Scientist: How does a small helical binder grip a hydrophobic patch ringed by both acidic and basic side chains? That is the problem on this inactive STAND domain-containing protein from Cyanobacteriota.

The target is: MGLNQVSAYAQNRNNNQFIVEVQTQQNVLPIPTPPHLLFDLLLIMDFKQQVRLVKEVMTSYQIAAFLVHGEPYCGQQLLVTRLFRLKPQWKTISPIKIDVSHNGVGRSIRHLWRQVAVWFGLPKEAEPKEIIDRVCDRVSTQDVIFIFYTVDYMPPNVLVAWLQEFWEPLVKRIEPESCPTPEATHLLMFLVDNSGSICQSTIQLAQEWEQPEYPRIPLHLPPVSPFPPDILEDWLDMVAGFRDIQIPAGLTAQLLLEKSEDGNPQDVYEAICCHCGYDWEGELAKWLI

The starting 63-residue minibinder is: MTREEIEDQIDALFYISPELLPQAIEEVHRRAAESDDDGDISLDEAIEIVRRHEARYEEERRR

In silico complex, binder last:
């Protein structure tokens, strides 16, 4: 609301004739929340269970694998992005991201080996042992994080073969023993299941990280799911406490549920962005991992 | 707020958005002061949590 106020430059002490201090009240446009701060606040809306569990695992294991899953297309990439913020050093590294739904990559482990080889600057015909050696060499000096997107596209037998040929040798090479020191680097693998089909397949998953099969098999993370009203309300209450964050009036948990598919995380983030005057795809989604 | 909730919130903001960290610290102090009589966390405990995170932040910046 623009309100013109009465204000004057002239001010006299003790005068009734000039009791109005004329102040040019500009119609103050809402100061928009900086998009990077809004993005950061969206990332902490939920995922607390998954974050806590991954932190626990990283304290106990230098090498670890996780299945990111949940309801179909319920923001699995948002969780990966949140998890990629668990260490400040990860802002300066590039994860090895392989979307197995592209160009037939998930149909054959030969293509997967090629993708990994190329990422490490090896010939695309490099032997698996050479690739494994290169990964282990890199882990000796820095964190290495693999993200295999869309593993629900893979035939289950191909995913099983990939875990057996790629992941198990890495576990054997890196986990000879003992808890990692605080200074130890990590080798992590995230398998991202967008459709929810992996939990219904023959893929063996750890239900607890203390199981003897872990970390050879991936850990079943708590599933991503639609945001319930209380999570939305808590987030709105939290952001109201930040003076640098301006959320235009009218944003409520009920409105967010109406503008999303009953709390779908991607739709919620898009609705909040739209309410703040931003385009999620054009302005914030570039920070997704 | 519980001690655990404060630690999680501060830790998240420390690594995700250092620009918001000072305001998060003020919010923790305010909430702890409001709940002193109700007992989830005392103001002294909240200050200790904040001090520990500030020290970690300063150490990280020296790298």
């Amino acid at each position: 609301m623009g309100l013109n106020q009465v204000s004057a430059y002239a001010q006299n002490r003790n005068n009734n004739q000039f009791i109005v201090e004329v102040q040019t009240q500009q119609n103050v446009l809402p100061i928009p929340t900086p998009p990077h701060l809004l993005f950061d606040l969206l990332l902490i809306m939920d995922f607390k269970q998954q974050v806590r569990l991954v932190k626990e695992v990283m304290t106990s294991y230098q090498i670890a694998a996780f299945l990111v899953h949940g309801e179909p297309y319920c923001g699995q990439q948002l969780l990966v992005t949140r998890l990629f913020r668990l260490k400040p050093q990860w802002k300066t590294i590039s994860p090895i991201k392989i979307d197995v739904s592209h160009n037939g990559v998930g149909r054959s482990i030969r293509h997967l080996w090629r993708q990994v080889a190329v990422w490490f600057g090896l010939p695309k015909e490099a032997e698996p042992k050479e690739i494994i050696d290169r990964v282990c060499d890199r882990v000796s000096t820095q964190d290495v994080i693999f993200i295999f997107y869309t593993v629900d596209y893979m035939p289950p037998n191909v995913l099983v073969a990939w875990l057996q040929e790629f992941w198990e040798p890495l576990v054997k090479r890196i986990e000879p023993e003992s808890c990692p020191t605080p200074e130890a680097t990590h080798l992590l693998m995230f398998l991202v299941d967008n459709s929810g089909s992996i939990c219904q397949s023959t893929i063996q998953l750890a239900q607890e990280w203390e199981q003897p099969e872990y970390p050879r098999i991936p850990l079943h993370l708590p599933p991503v799911s639609p945001f319930p009203p209380d999570i939305l309300e808590d987030w709105l209450d939290m952001v109201a406490g930040f003076r640098d964050i301006q959320i235009p009036a009218g944003l409520t948990a009920q409105l967010l549920l109406e503008k999303s598919e009953d709390g779908n995380p991607q739709d919620v983030y898009e609705a909040i962005c739209c309410h703040c005057g931003y385009d999620w795809e054009g302005e914030l989604a570039k920070w997704l991992i | 707020m519980t001690r655990e909730e404060i630690e999680d919130q501060i830790d998240a903001l420390f690594y995700i958005s250092p620009e918001l960290l000072p305001q998060a610290i003020e919010e923790v102090h305010r909430r702890a002061a409001e709940s002193d009589d109700d007992g989830d966390i005392s103001l002294d405990e909240a200050i200790e949590i904040v001090r520990r995170h500030e020290a970690r932040y300063e150490e990280e910046r020296r790298r």

Colleague: The structures and outcomes all come from computation, and no measurement confirms any change in binding.

Scientist: What about Q23->E, in the binder's second helix? Q23 lies against the target's F242–D244 loop, hydrogen-bonding to its backbone and the D244 side chain.

Colleague: It is predicted to destabilize the complex, and no reliable pose emerges. Glutamate cannot donate hydrogen bonds as the amide does, and D244 probably repels it.

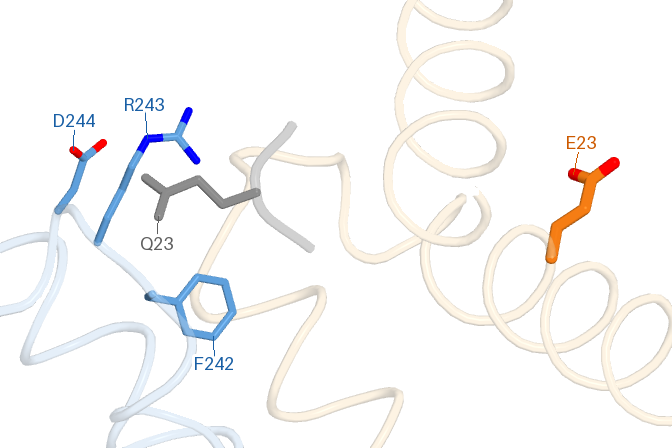
Q23->E overlaid on the earlier pose by target F242, R243 and D244, with the old side chain gray, the new orange and the target blue. These views use one predicted model apiece and draw its polar contacts as dashes; the text goes by what most predictions agree on, which may be fewer bonds.

Scientist: And L20->D? That leucine nestles among target L37, L41, F242 and I245.

Colleague: This mutant is inferior by the score, and its placement is uncertain. Burying a carboxylate among nonpolar groups likely costs too much.

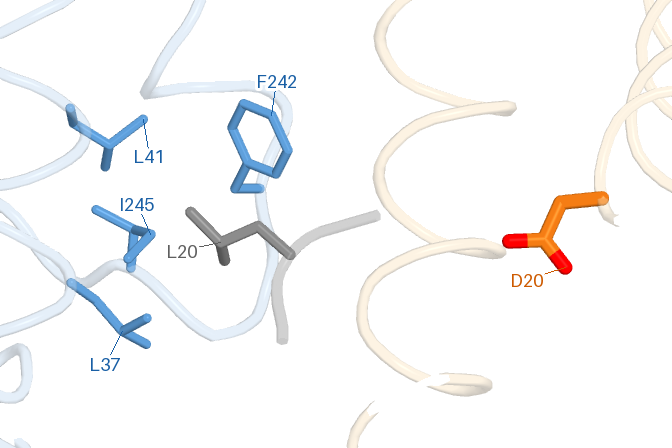
L20->D overlaid on the earlier pose, with target L37, L41, F242 and I245.

Scientist: In the third helix, E60 rests against target P88. What does E60->G do?

Colleague: It is predicted to be neutral, so we keep the starting design. Glycine only grazes target Q89, and the P88 contact seems dispensable.

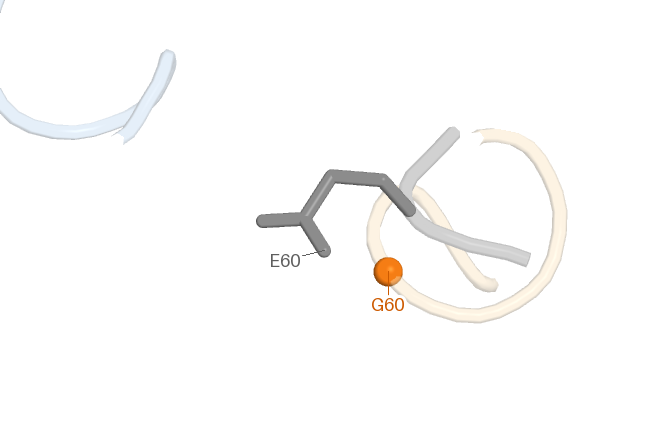
E60->G, with the old binder overlaid on the new pose and no target residue near enough to draw.

Scientist: Back in the second helix, E27 just brushes target G241. How about E27->Y?

Colleague: That is predicted to be beneficial and becomes the best design so far. Tyrosine packs against target M238, though binder A24 loses its contact with F242. The ring plausibly covers nonpolar surface that glutamate leaves unused.

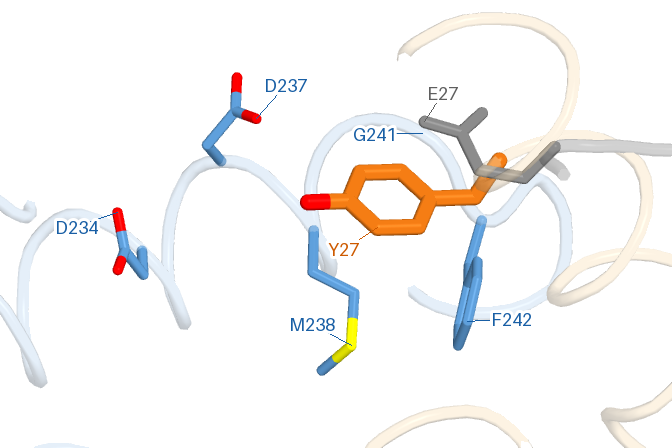
E27->Y beside target D234, D237, M238, G241 and F242.

Scientist: What of A12->P, where a first-helix alanine sits against target I44?

Colleague: The prediction is a more stable complex, so proline is carried forward. It only skims target I44 and R82, while binder D8 gains contact with K48. Proline often disrupts helices, and these contacts leave the gain unexplained.

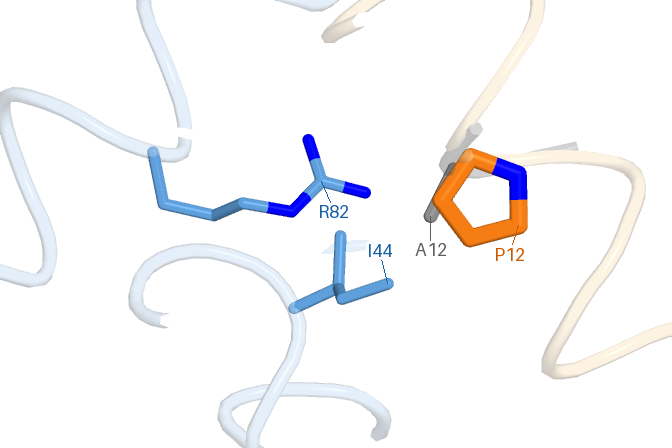
A12->P near target I44 and R82.

Scientist: Its neighbor L13 now touches target I44 and F242. What happens with L13->F?

Colleague: It is superior by the score and joins the best design so far. Phenylalanine also reaches target L41 and M238, suggesting that it fills the patch better. Binder R30 gains a salt bridge to D237, although binder I16 and S17 lose hydrogen bonds.

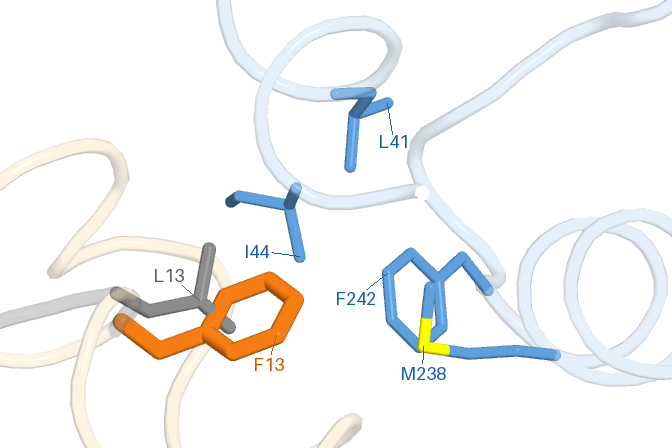
L13->F among target L41, I44, M238 and F242.

Scientist: Binder I16 fits against target D40, I44, R82 and R85. How does I16->K fare?

Colleague: It is predicted to be strongly deleterious. Lysine keeps only the R85 contact, bringing like charges together, and binder F13 loses M238. Lost packing and repulsion probably both contribute.

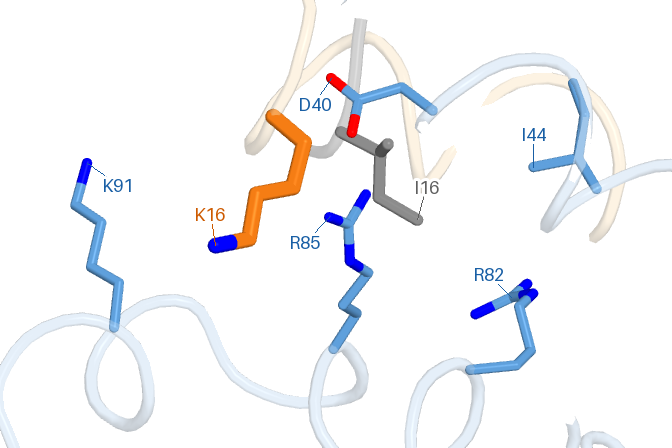
I16->K with target D40, I44, R82, R85 and K91.

Scientist: Suppose we combine E5->D, I16->Q and A24->Y. Binder E5 has no consistent partner, I16 has the contacts just described, and A24 grazes target F242.

Colleague: Together they are predicted to destabilize the complex greatly. The pose shifts, with D5 against target K48, Q16 against R85, and Y24 against M238 and F242, while binder F13 leaves M238. This mutant alone cannot tell us which mutation is responsible.

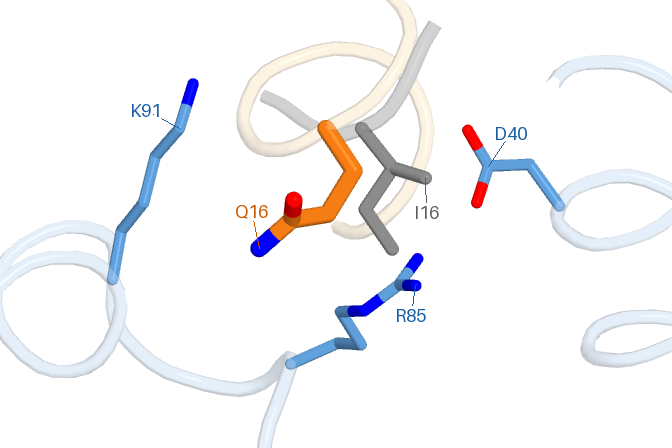
I16->Q, with the old binder overlaid on the new pose near target D40, R85 and K91.

Scientist: Binder Y27 now lies against target D237 and M238. What if we revert it with Y27->E?

Colleague: The result is far inferior by the score, with no dependable pose. The starting design accommodates glutamate, but this version may rely on the ring's packing, and a negative charge near D237 could add repulsion.

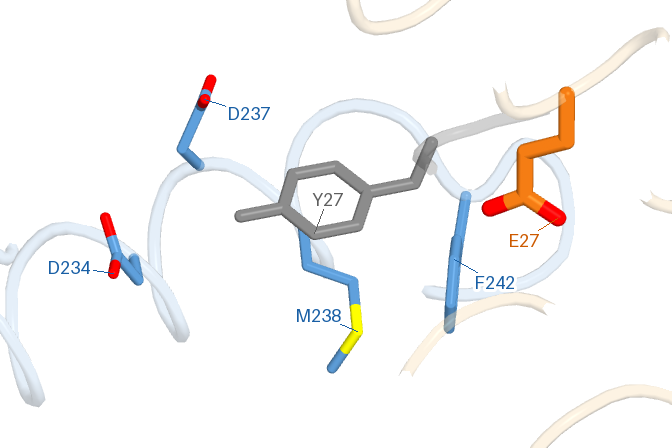
Y27->E overlaid on the earlier pose, with target D234, D237, M238 and F242.

Scientist: What about E4->K, E5->D and I41->V together? Binder E4 leans on target R52, while binder E5 and the loop residue I41 make no lasting contact.

Colleague: The combination is predicted to stabilize the complex, and all three enter the best design so far. K4 lies against R52 despite their like charges, and D5 and V41 remain without steady partners. The contacts offer no explanation, and no single mutation can take the credit.

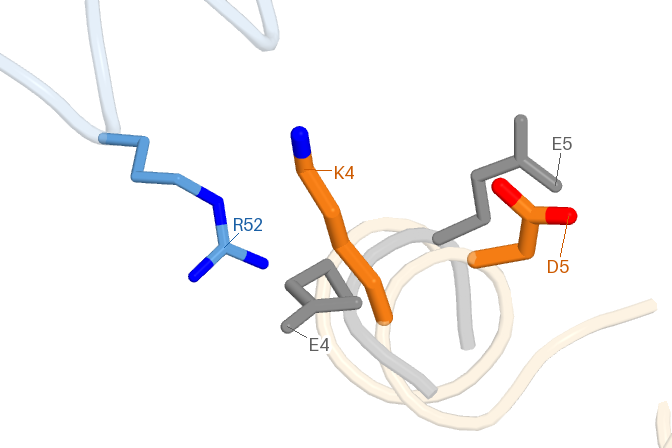
E4->K and E5->D, shown with target R52.

Scientist: And F13->D, replacing the ring among target L41, I44, M238 and F242?

Colleague: A large destabilization is predicted, and the binder has no trustworthy pose. As at position 20, a short charged group probably cannot replace hydrophobic packing.

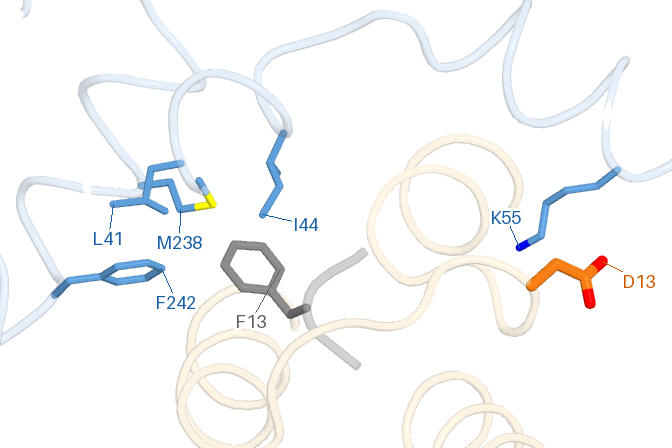
F13->D overlaid on the earlier pose, with target L41, I44, K55, M238 and F242.

Scientist: How does I16->Q do alone, given the isoleucine's contacts with target D40, I44, R82 and R85?

Colleague: It is predicted to be highly deleterious, which could account for the earlier combination containing it. Glutamine hydrogen-bonds to R85 but gives up the other contacts, and binder F13 again loses M238. Since a neutral amide fares badly too, lost nonpolar packing seems a better explanation than charge alone.

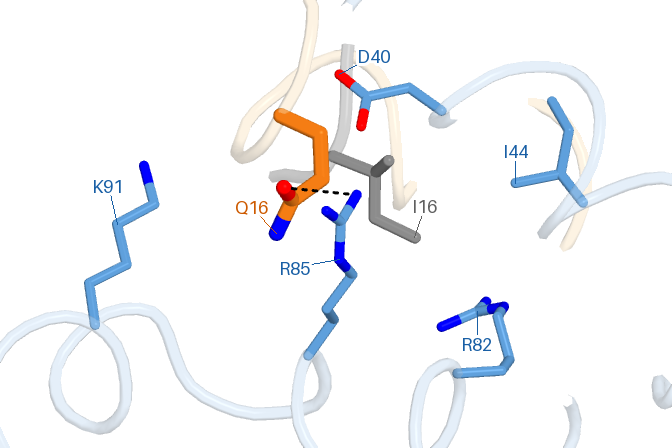
I16->Q with target D40, I44, R82, R85 and K91.

Scientist: And A24->Y by itself, where alanine only brushes target F242?

Colleague: That mutant is inferior by the score. Tyrosine reaches target M238, but binder R30 loses its salt bridge to D237 and binder Y15 leaves R85. The extra bulk may nudge the binder out of position.

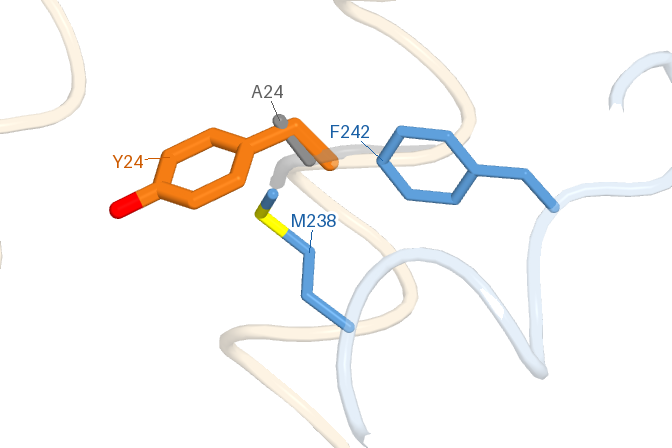
A24->Y beside target M238 and F242.

Scientist: What about A24->E, at that same light contact with F242?

Colleague: It is predicted to be deleterious. Glutamate packs against F242, while binder R31 loses its salt bridge to target D234. Both larger residues cost a nearby ion pair, suggesting that space here is limited.

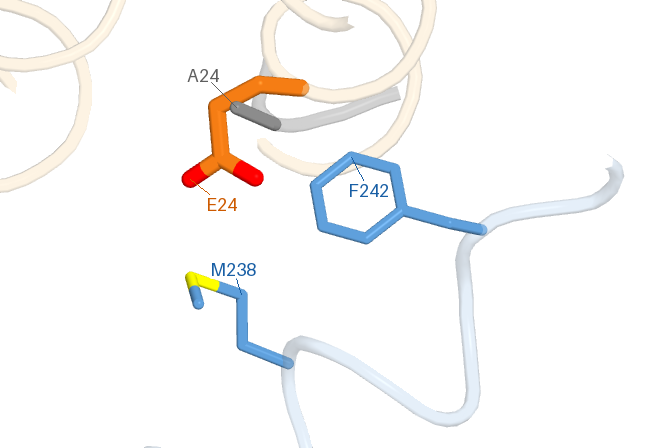
A24->E beside target M238 and F242.

Scientist: Which design comes out best, then?

Colleague: The one carrying E4->K, E5->D, A12->P, L13->F, E27->Y and I41->V. It is far superior to the start by the score, and its interface is modelled with confidence.

Its sequence is: MTRKDIEDQIDPFFYISPELLPQAIEYVHRRAAESDDDGDVSLDEAIEIVRRHEARYEEERRR

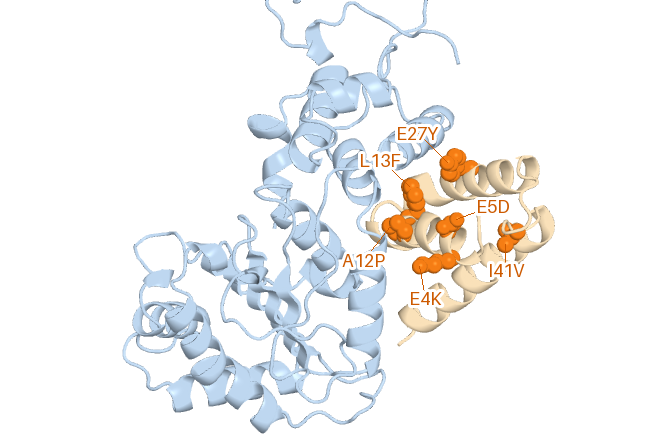
The final complex, with the target pale blue, the binder pale orange and the changed side chains as orange spheres.

Scientist: So what does this target want from a binder?

Colleague: The predictions favor a hydrophobic center, with binder F13, I16 and L20 covering the surface around target L37, L41, I44 and F242, and Y27 extending it over M238. They favor an amide at binder position 23 for the target loop, and a small residue at 24.

Around the rim, the model pairs binder D8, D11, E26, R30 and R31 with target R52, K55, R243, D237 and D234, respectively, though none is tested individually. Avoid acids at binder positions 13, 20, 23 and 27, polar or charged replacements at 16, and bulk at 24.